# Nanobody substitutions against a DjlA N-terminal domain-containing protein

The target was a co-chaperone DjlA N-terminal domain-containing protein from a Planctomycetaceae bacterium, possibly just one domain of it. The site was a mostly helical surface, with hydrophobic side chains flanked by charged and polar ones.

Target sequence: MDKQQTVDYLVNIYAVIAADGEVERSETRVFEVIAREIGAGFFERKKAIEAYKESQATATLTGRWSEKVRNLEDMLFAAYCSGSLAPDEKEIIVTQARVLGIEKEQLTVIKTEAKQRFDALR

Starting nanobody: QVKLEESGGGSVQAGGSLRLSCAASGHSIRKYAVGWFRQVPGKEREGVARIRGFDGTTWYADSVRDRFTISQDNAKNTVYLQMNSLKLEDTAIYYCTLGPWNLTGSGSEDDVWGQGTQVTVSS

Co-folded model of the target and the binder:
């Protein structure tokens, strides 16, 4: 991913963790773990938070299908780490899946993998 | 990042068999469709077989139907192409691909490609 794609990726993660208006320390750590996994530096992370605070919206990802699918899985993982899949988080994730052309059965596969990652942490 | 590594290519006499492997790393193959394309130098590449990772549904080109079988091993995160009754026309470079769950012979939306493995069929 280029720098703008990396920023857009992280906007979507931050949108999930900030869905209720407050970002707890545990959610900040999840954001940082995901950022490191995709190779995002300090400036990409800062830009993503600033972009979300300005727009209050998710970003439209460009690029590879594999990166779009991973982004959706990371959004679900972040939602699980925040304690539950709250209605606002669910709406954000379902809307993003619809943009990607991912149907309910297909989304269930991605959700299962995110849940397995979360369960492995406990 | 998802990466694909092909293996199993080589030379075989007409009527023989080969098995190609495509090992995926980075992501579970269940989240994608994984396919095989082949290309004869100087010609356009063509779809050979494809498998949808979440339910195992398959697609085959007419030219290989009943001779080739695509399968998956989720524990090894690997897709296989068993090639039986090989013909001279099957000589090509075979590429493993990964993309959306559509089951077509088109690779226009596949965004991860292996380096390719040579299959040579001789008389």
């Amino acid at each position: 991913m280029d720098k703008q794609q990396t920023v857009d990726y992280l906007v979507n993660i931050y949108a999930v963790i900030a869905a209720d208006g407050e970002v707890e320390r545990s959610e900040t750590r999840v954001f940082e773990v995901i950022a490191r996994e995709i190779g995002a530096g300090f400036f990409e992370r800062k830009k993503a938070i600033e972009a979300y605070k300005e727009s209050q919206a998710t970003a439209t990802l460009t690029g590879r299908w594999s990166e779009k699918v991973r982004n959706l899985e990371d959004m679900l993982f972040a939602a699980y780490c925040s304690g539950s899949l709250a209605p606002d988080e669910k709406e954000i994730i379902v809307t993003q899946a619809r943009v990607l052309g991912i149907e309910k059965e297909q989304l269930t596969v991605i959700k299962t993998e995110a849940k397995q990652r979360f369960d492995a942490l406990r | 990042q998802v990466k694909l590594e092909e293996s199993g290519g080589g030379s075989v006499q007409a009527g023989g068999s080969l098995r190609l492997s495509c090992a995926a790393s980075g992501h579970s193959i269940r989240k994608y469709a994984v396919g095989w394309f082949r290309q004869v130098p100087g010609k356009e590449r063509e779809g050979v077989a494809r498998i949808r990772g979440f339910d195992g549904t398959t697609w085959y080109a007419d030219s290989v139907r009943d001779r080739f079988t695509i399968s998956q091993d989720n524990a090894k995160n690997t897709v296989y192409l068993q090639m039986n009754s090989l013909k001279l026309e099957d000589t090509a470079i075979y590429y493993c691909t990964l993309g959306p769950w559509n089951l077509t012979g088109s690779g226009s939306e596949d965004d991860v490609w292996g380096q390719g493995t040579q299959v040579t069929v001789s008389s």

Every structure and binding effect described here was computed, not measured. Numbering runs sequentially along each chain rather than following an antibody scheme. A script chose the substitutions, each time applying them to the best design so far, the parent sequence.

## CDR2 and the CDR3 contact near target Ser66

Step 1 combined F54Y in CDR2 with D111E in CDR3, and predicted binding was stronger. Tyr54 kept phenylalanine's packing on target Gln106 and Val109 and added a hydrogen bond to Gln106. The longer Glu111 still bonded to the backbone of target Trp65 and Ser66, and made a further hydrogen bond to Ser66. Either gain could have outweighed the contacts lost at binder His27 and Ser28. Both substitutions were carried forward.

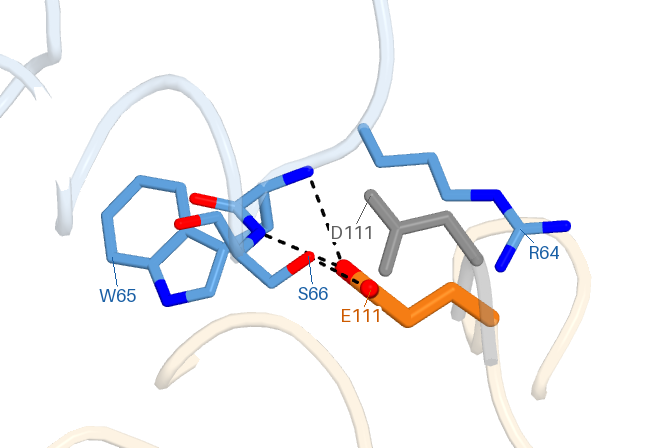
D111E beside target Arg64, Trp65 and Ser66, with the old side chain gray, the new one orange and target residues blue. Here and below, any dashes link polar atoms that lie close in one sampled model; the text follows the consensus of the predictions, so the two can differ.

Step 2, G53A in CDR2, left predicted binding essentially unchanged. Neither residue touched the target consistently, so the added methyl group apparently had nothing to engage. The parent sequence kept Gly53.

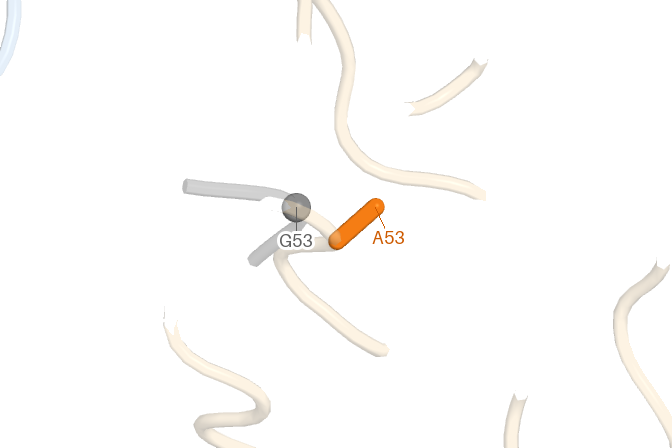
G53A, with no target residue close enough to draw.

## CDR1 and the surface around target Trp65

Step 3 brought S28K, R30Y and K31F in CDR1 together with Y54D, and the modelled interface improved. Ser28 had only grazed target Glu113, whereas Lys28 formed a salt bridge with it. Phe31 gave up lysine's salt bridge to target Glu73 but packed across Val69, Val109, Ile110 and Glu113, a largely hydrophobic patch suited to a ring. Tyr30 lay against Val109 as arginine had, while Asp54 kept the Gln106 hydrogen bond and lost the packing. All four entered the parent sequence, their separate contributions unresolved.

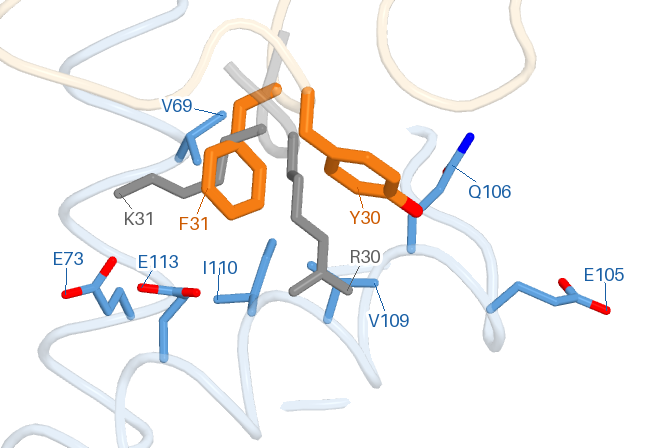
K31F and R30Y with target Val69, Glu73, Glu105, Gln106, Val109, Ile110 and Glu113.

With Y32A in step 4, predicted binding was far weaker. The tyrosine in CDR1 had rested on target Trp65 and Ser66, and the alanine variant could not be placed reliably. A methyl group was presumably too small to cover that surface.

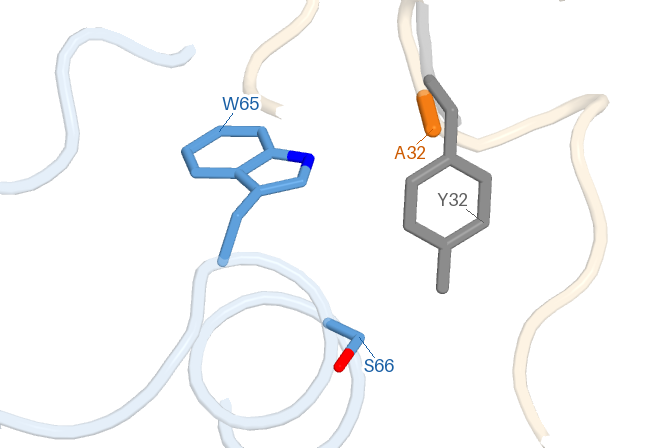
Y32A next to target Trp65 and Ser66.

Step 5 tried Y32D, which also sharply reduced predicted binding and left the pose uncertain. Aspartate removed the ring and introduced a charge near target Trp65, though the alanine result suggested that losing tyrosine was damaging enough. Tyr32 stayed.

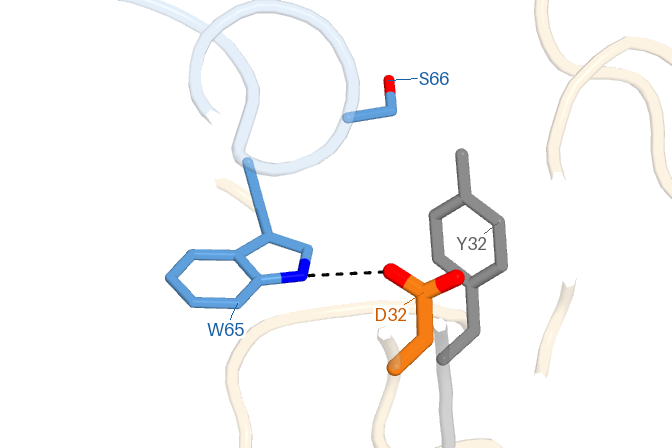
Y32D alongside target Trp65 and Ser66.

In step 6, H27N, K28R and Y30N in CDR1 accompanied W101F in CDR3, and the modelled interface deteriorated badly. No dependable pose emerged. The substitutions disturbed the salt bridge to target Glu113 and the packing on Val109, and shrank the ring lying against Trp65 and Gln106. None could be blamed individually, and none was kept.

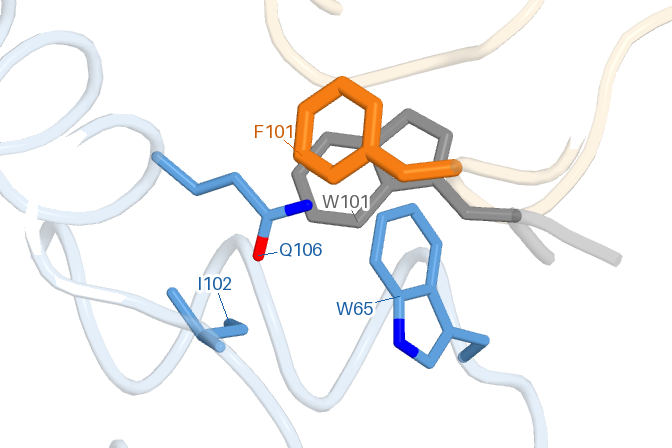
W101F with target Trp65, Ile102 and Gln106.

Step 7 paired Y32F with E111D and was far inferior by the score. Phe32 still packed on target Trp65 and Ser66. Asp111 retained the backbone hydrogen bonds but lost glutamate's extra bond to Ser66 and its salt bridge with Arg64. Shorter reach was a plausible cause, consistent with step 1, but the missing tyrosine hydroxyl may also have mattered. The pair was discarded.

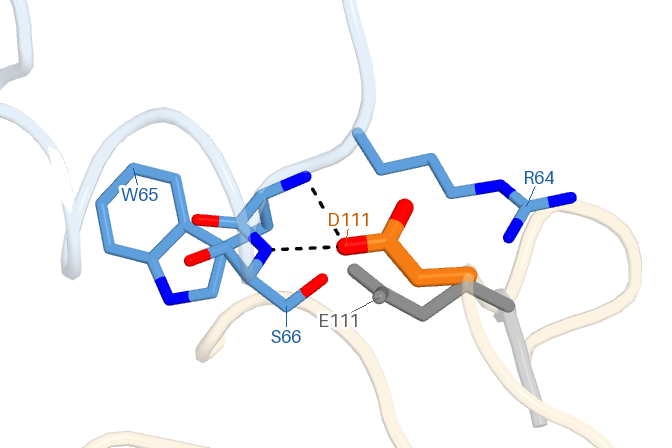
E111D against target Arg64, Trp65 and Ser66.

## Around target Gln106 and Glu113

Step 8, D54Y, strengthened predicted binding. Aspartate had offered only a hydrogen bond to target Gln106; tyrosine kept it and restored packing on Gln106 and Val109. Binder Trp101 also gained contact with Val109 and Ile110, although Phe31 left Val109. Position 54 seemed to benefit from a ring and a polar group together, which implied that the gain in step 3 had come from CDR1. Tyr54 rejoined the parent sequence.

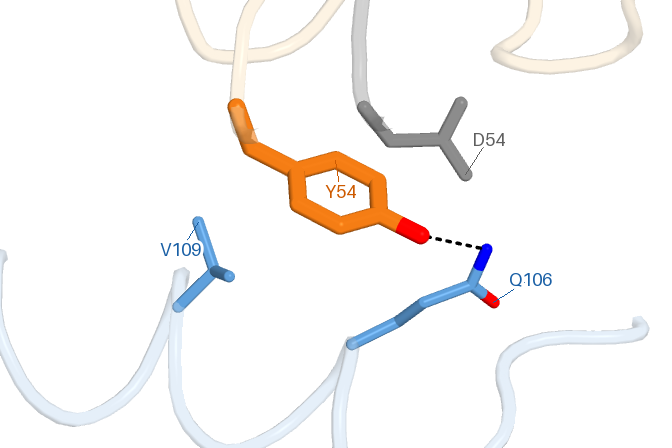
D54Y beside target Gln106 and Val109.

After K28D in step 9, predicted binding fell steeply. Lysine's salt bridge with target Glu113 disappeared, aspartate found no lasting contact, and binder Tyr54 lost its hydrogen bond to Gln106. A negative charge was probably unwelcome beside the glutamate, and Lys28 was retained.

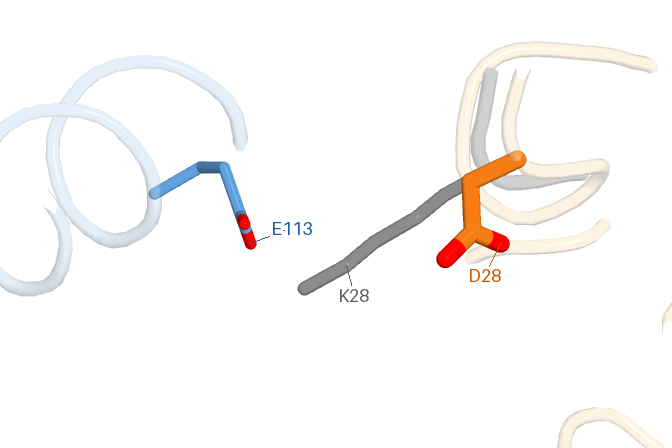
K28D near target Glu113.

## The glycines and side chains bordering target Trp65 and Arg70

Step 10 introduced G99Y in CDR3, and predicted binding was much weaker. The glycine had only brushed target Trp65, yet the tyrosine variant had no trustworthy pose. The contacts did not explain this; a bulky ring may have crowded the loop. Gly99 remained.

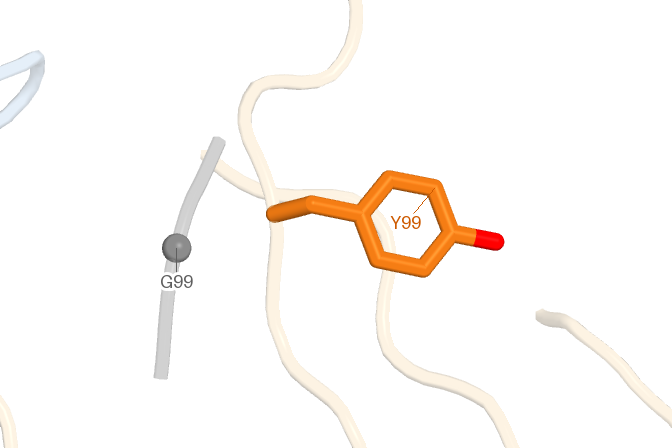
G99Y, with no target residue near enough to be shown.

With H27E in step 11, the modelled interface deteriorated severely. Histidine had packed on target Arg70 and hydrogen-bonded to Glu73. Glutamate made a salt bridge with Arg70 but lost the Glu73 bond, perhaps because the two acids repelled each other. Binder Gly26 also lost its backbone bond to Arg70, and Phe31 and Glu111 shed some packing. The new salt bridge evidently did not compensate, so His27 stayed.

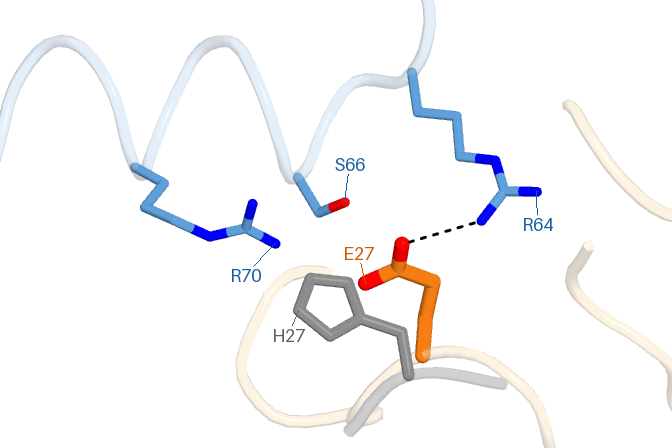
H27E with target Arg64, Ser66 and Arg70, the old binder overlaid on the new pose.

Step 12 made F31Y, Y32L, G99T and E111K at once, greatly reducing predicted binding. The complex could not be modelled with confidence. Leu32 removed a ring from target Trp65, and Lys111 replaced a hydrogen-bonding acid with a positive charge near Arg64. Both were plausible liabilities, but could not be separated from the hydroxyl at 31 or the added bulk at 99. The parent sequence stood.

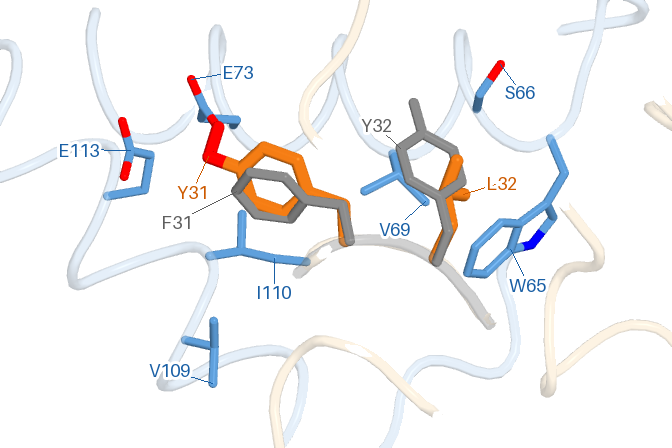
F31Y and Y32L with target Trp65, Ser66, Val69, Glu73, Val109, Ile110 and Glu113.

## The helix bearing target Val109 and the rim of CDR1

Step 13 combined K28H, Y30M, Y54H and W101Y, and came out far inferior by the score. His28 lost the salt bridge to target Glu113, while Met30 preserved packing on Val109. His54 left Val109 and exchanged the Gln106 hydrogen bond for one to Glu103. Binder Tyr101 bonded to the backbone of target Gly101 but no longer covered Val109 and Ile110. The new polar contacts apparently did not repay these losses, and the set was dropped.

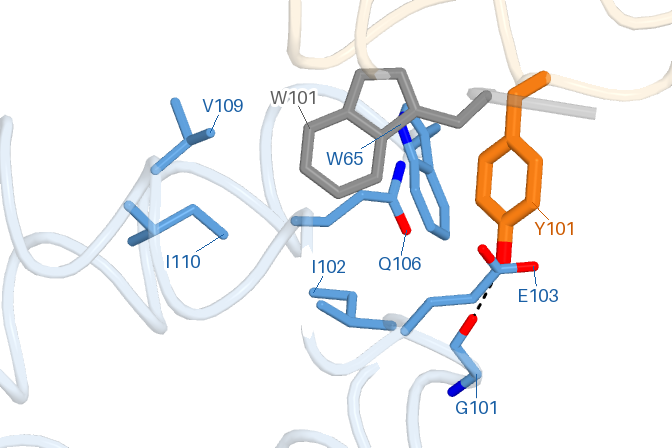
W101Y among target Trp65, Gly101, Ile102, Glu103, Gln106, Val109 and Ile110.

Step 14, Y30R, improved predicted binding. Arginine packed on target Val109 as tyrosine had and added a salt bridge with Glu113, probably because its long side chain offered both a hydrocarbon stem and a charged tip. Binder Phe31, Tyr32 and Tyr54 gained packing, while Trp101 left Val109. Arg30 was carried forward, leaving Lys28 and Phe31 as the likely sources of the gain in step 3.

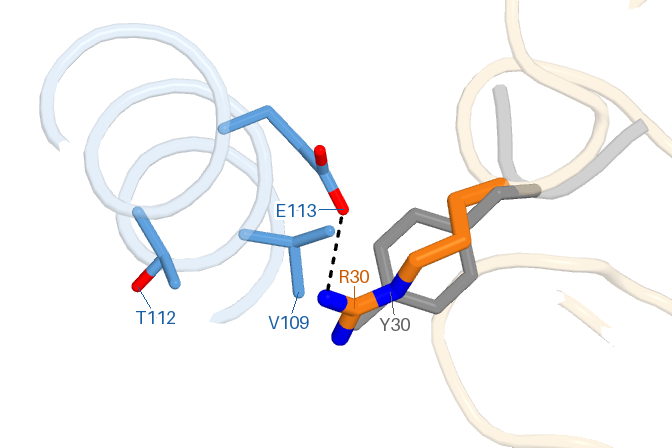
Y30R beside target Val109, Thr112 and Glu113.

In step 15, G26R in CDR1 made predicted binding far weaker and yielded no reliable pose. Glycine had hydrogen-bonded to target Arg70 through its backbone. Arginine may have altered that backbone's shape or repelled Arg70, and it was not adopted.

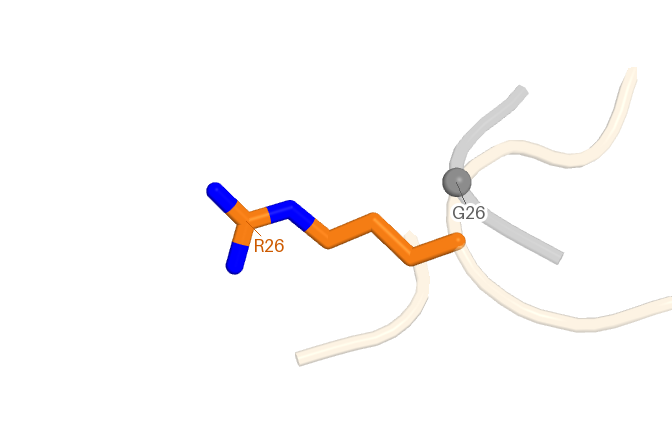
G26R, with no target residue within drawing distance.

Step 16 joined G26R with F31Y, Y54H and P100G, and the modelled interface deteriorated greatly. Arg26 made no stable contact, and neighbouring His27 lost target Arg70 and Glu73. Tyr31 gained a hydrogen bond to Glu73, but His54 lost packing on Glu105 and Val109, and Gly100 scarcely reached Trp65, where proline had packed. G26R had been harmful alone, so the other three could not be judged from this result. None was kept.

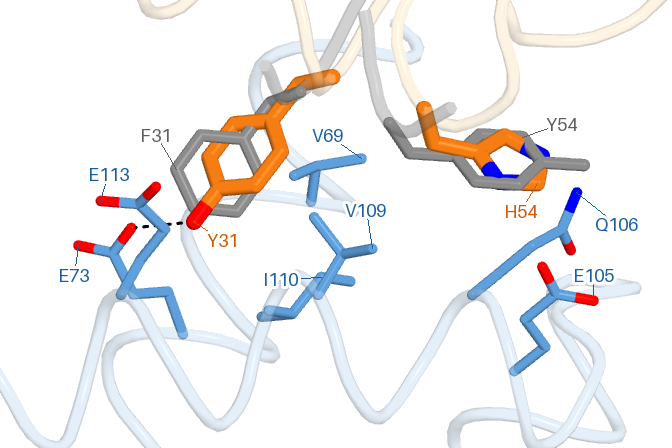
F31Y and Y54H with target Val69, Glu73, Glu105, Gln106, Val109, Ile110 and Glu113.

## The overall best design

The best design came from step 14 and differed from the start by S28K, K31F, F54Y and D111E. Its predicted binding was far stronger, and its interface was modelled with confidence, although binder Asp55 sat near the like-charged target Glu105.

Final sequence: QVKLEESGGGSVQAGGSLRLSCAASGHKIRFYAVGWFRQVPGKEREGVARIRGYDGTTWYADSVRDRFTISQDNAKNTVYLQMNSLKLEDTAIYYCTLGPWNLTGSGSEDEVWGQGTQVTVSS

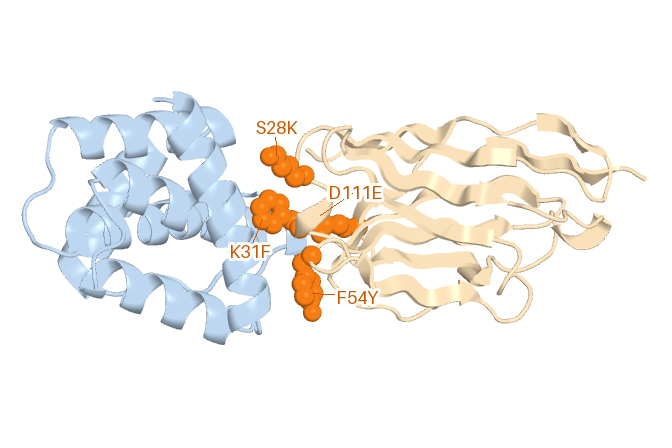
The whole final complex, with the target pale blue, the binder pale orange and side chains differing from the start as orange spheres.

## What this target wants from a binder

The predictions favored a ring-rich core: binder Phe31 over target Val69 and Ile110, Tyr32, Pro100 and Trp101 around Trp65, and Tyr54 both packing and hydrogen-bonding at Gln106. Around it, they favored long, positive side chains at 28 and 30 facing Glu113, histidine at 27 between Arg70 and Glu73, and glutamate at 111 reaching Ser66. Support for Phe31, Pro100, Trp101 and Glu111 came from contacts and combined substitutions rather than isolated tests.

They argued against acids at binder positions 27, 28, 32 and 54, against shrinking Tyr32, and against bulky replacements for Gly26 or Gly99. New polar contacts generally looked most useful when they left the existing packing in place.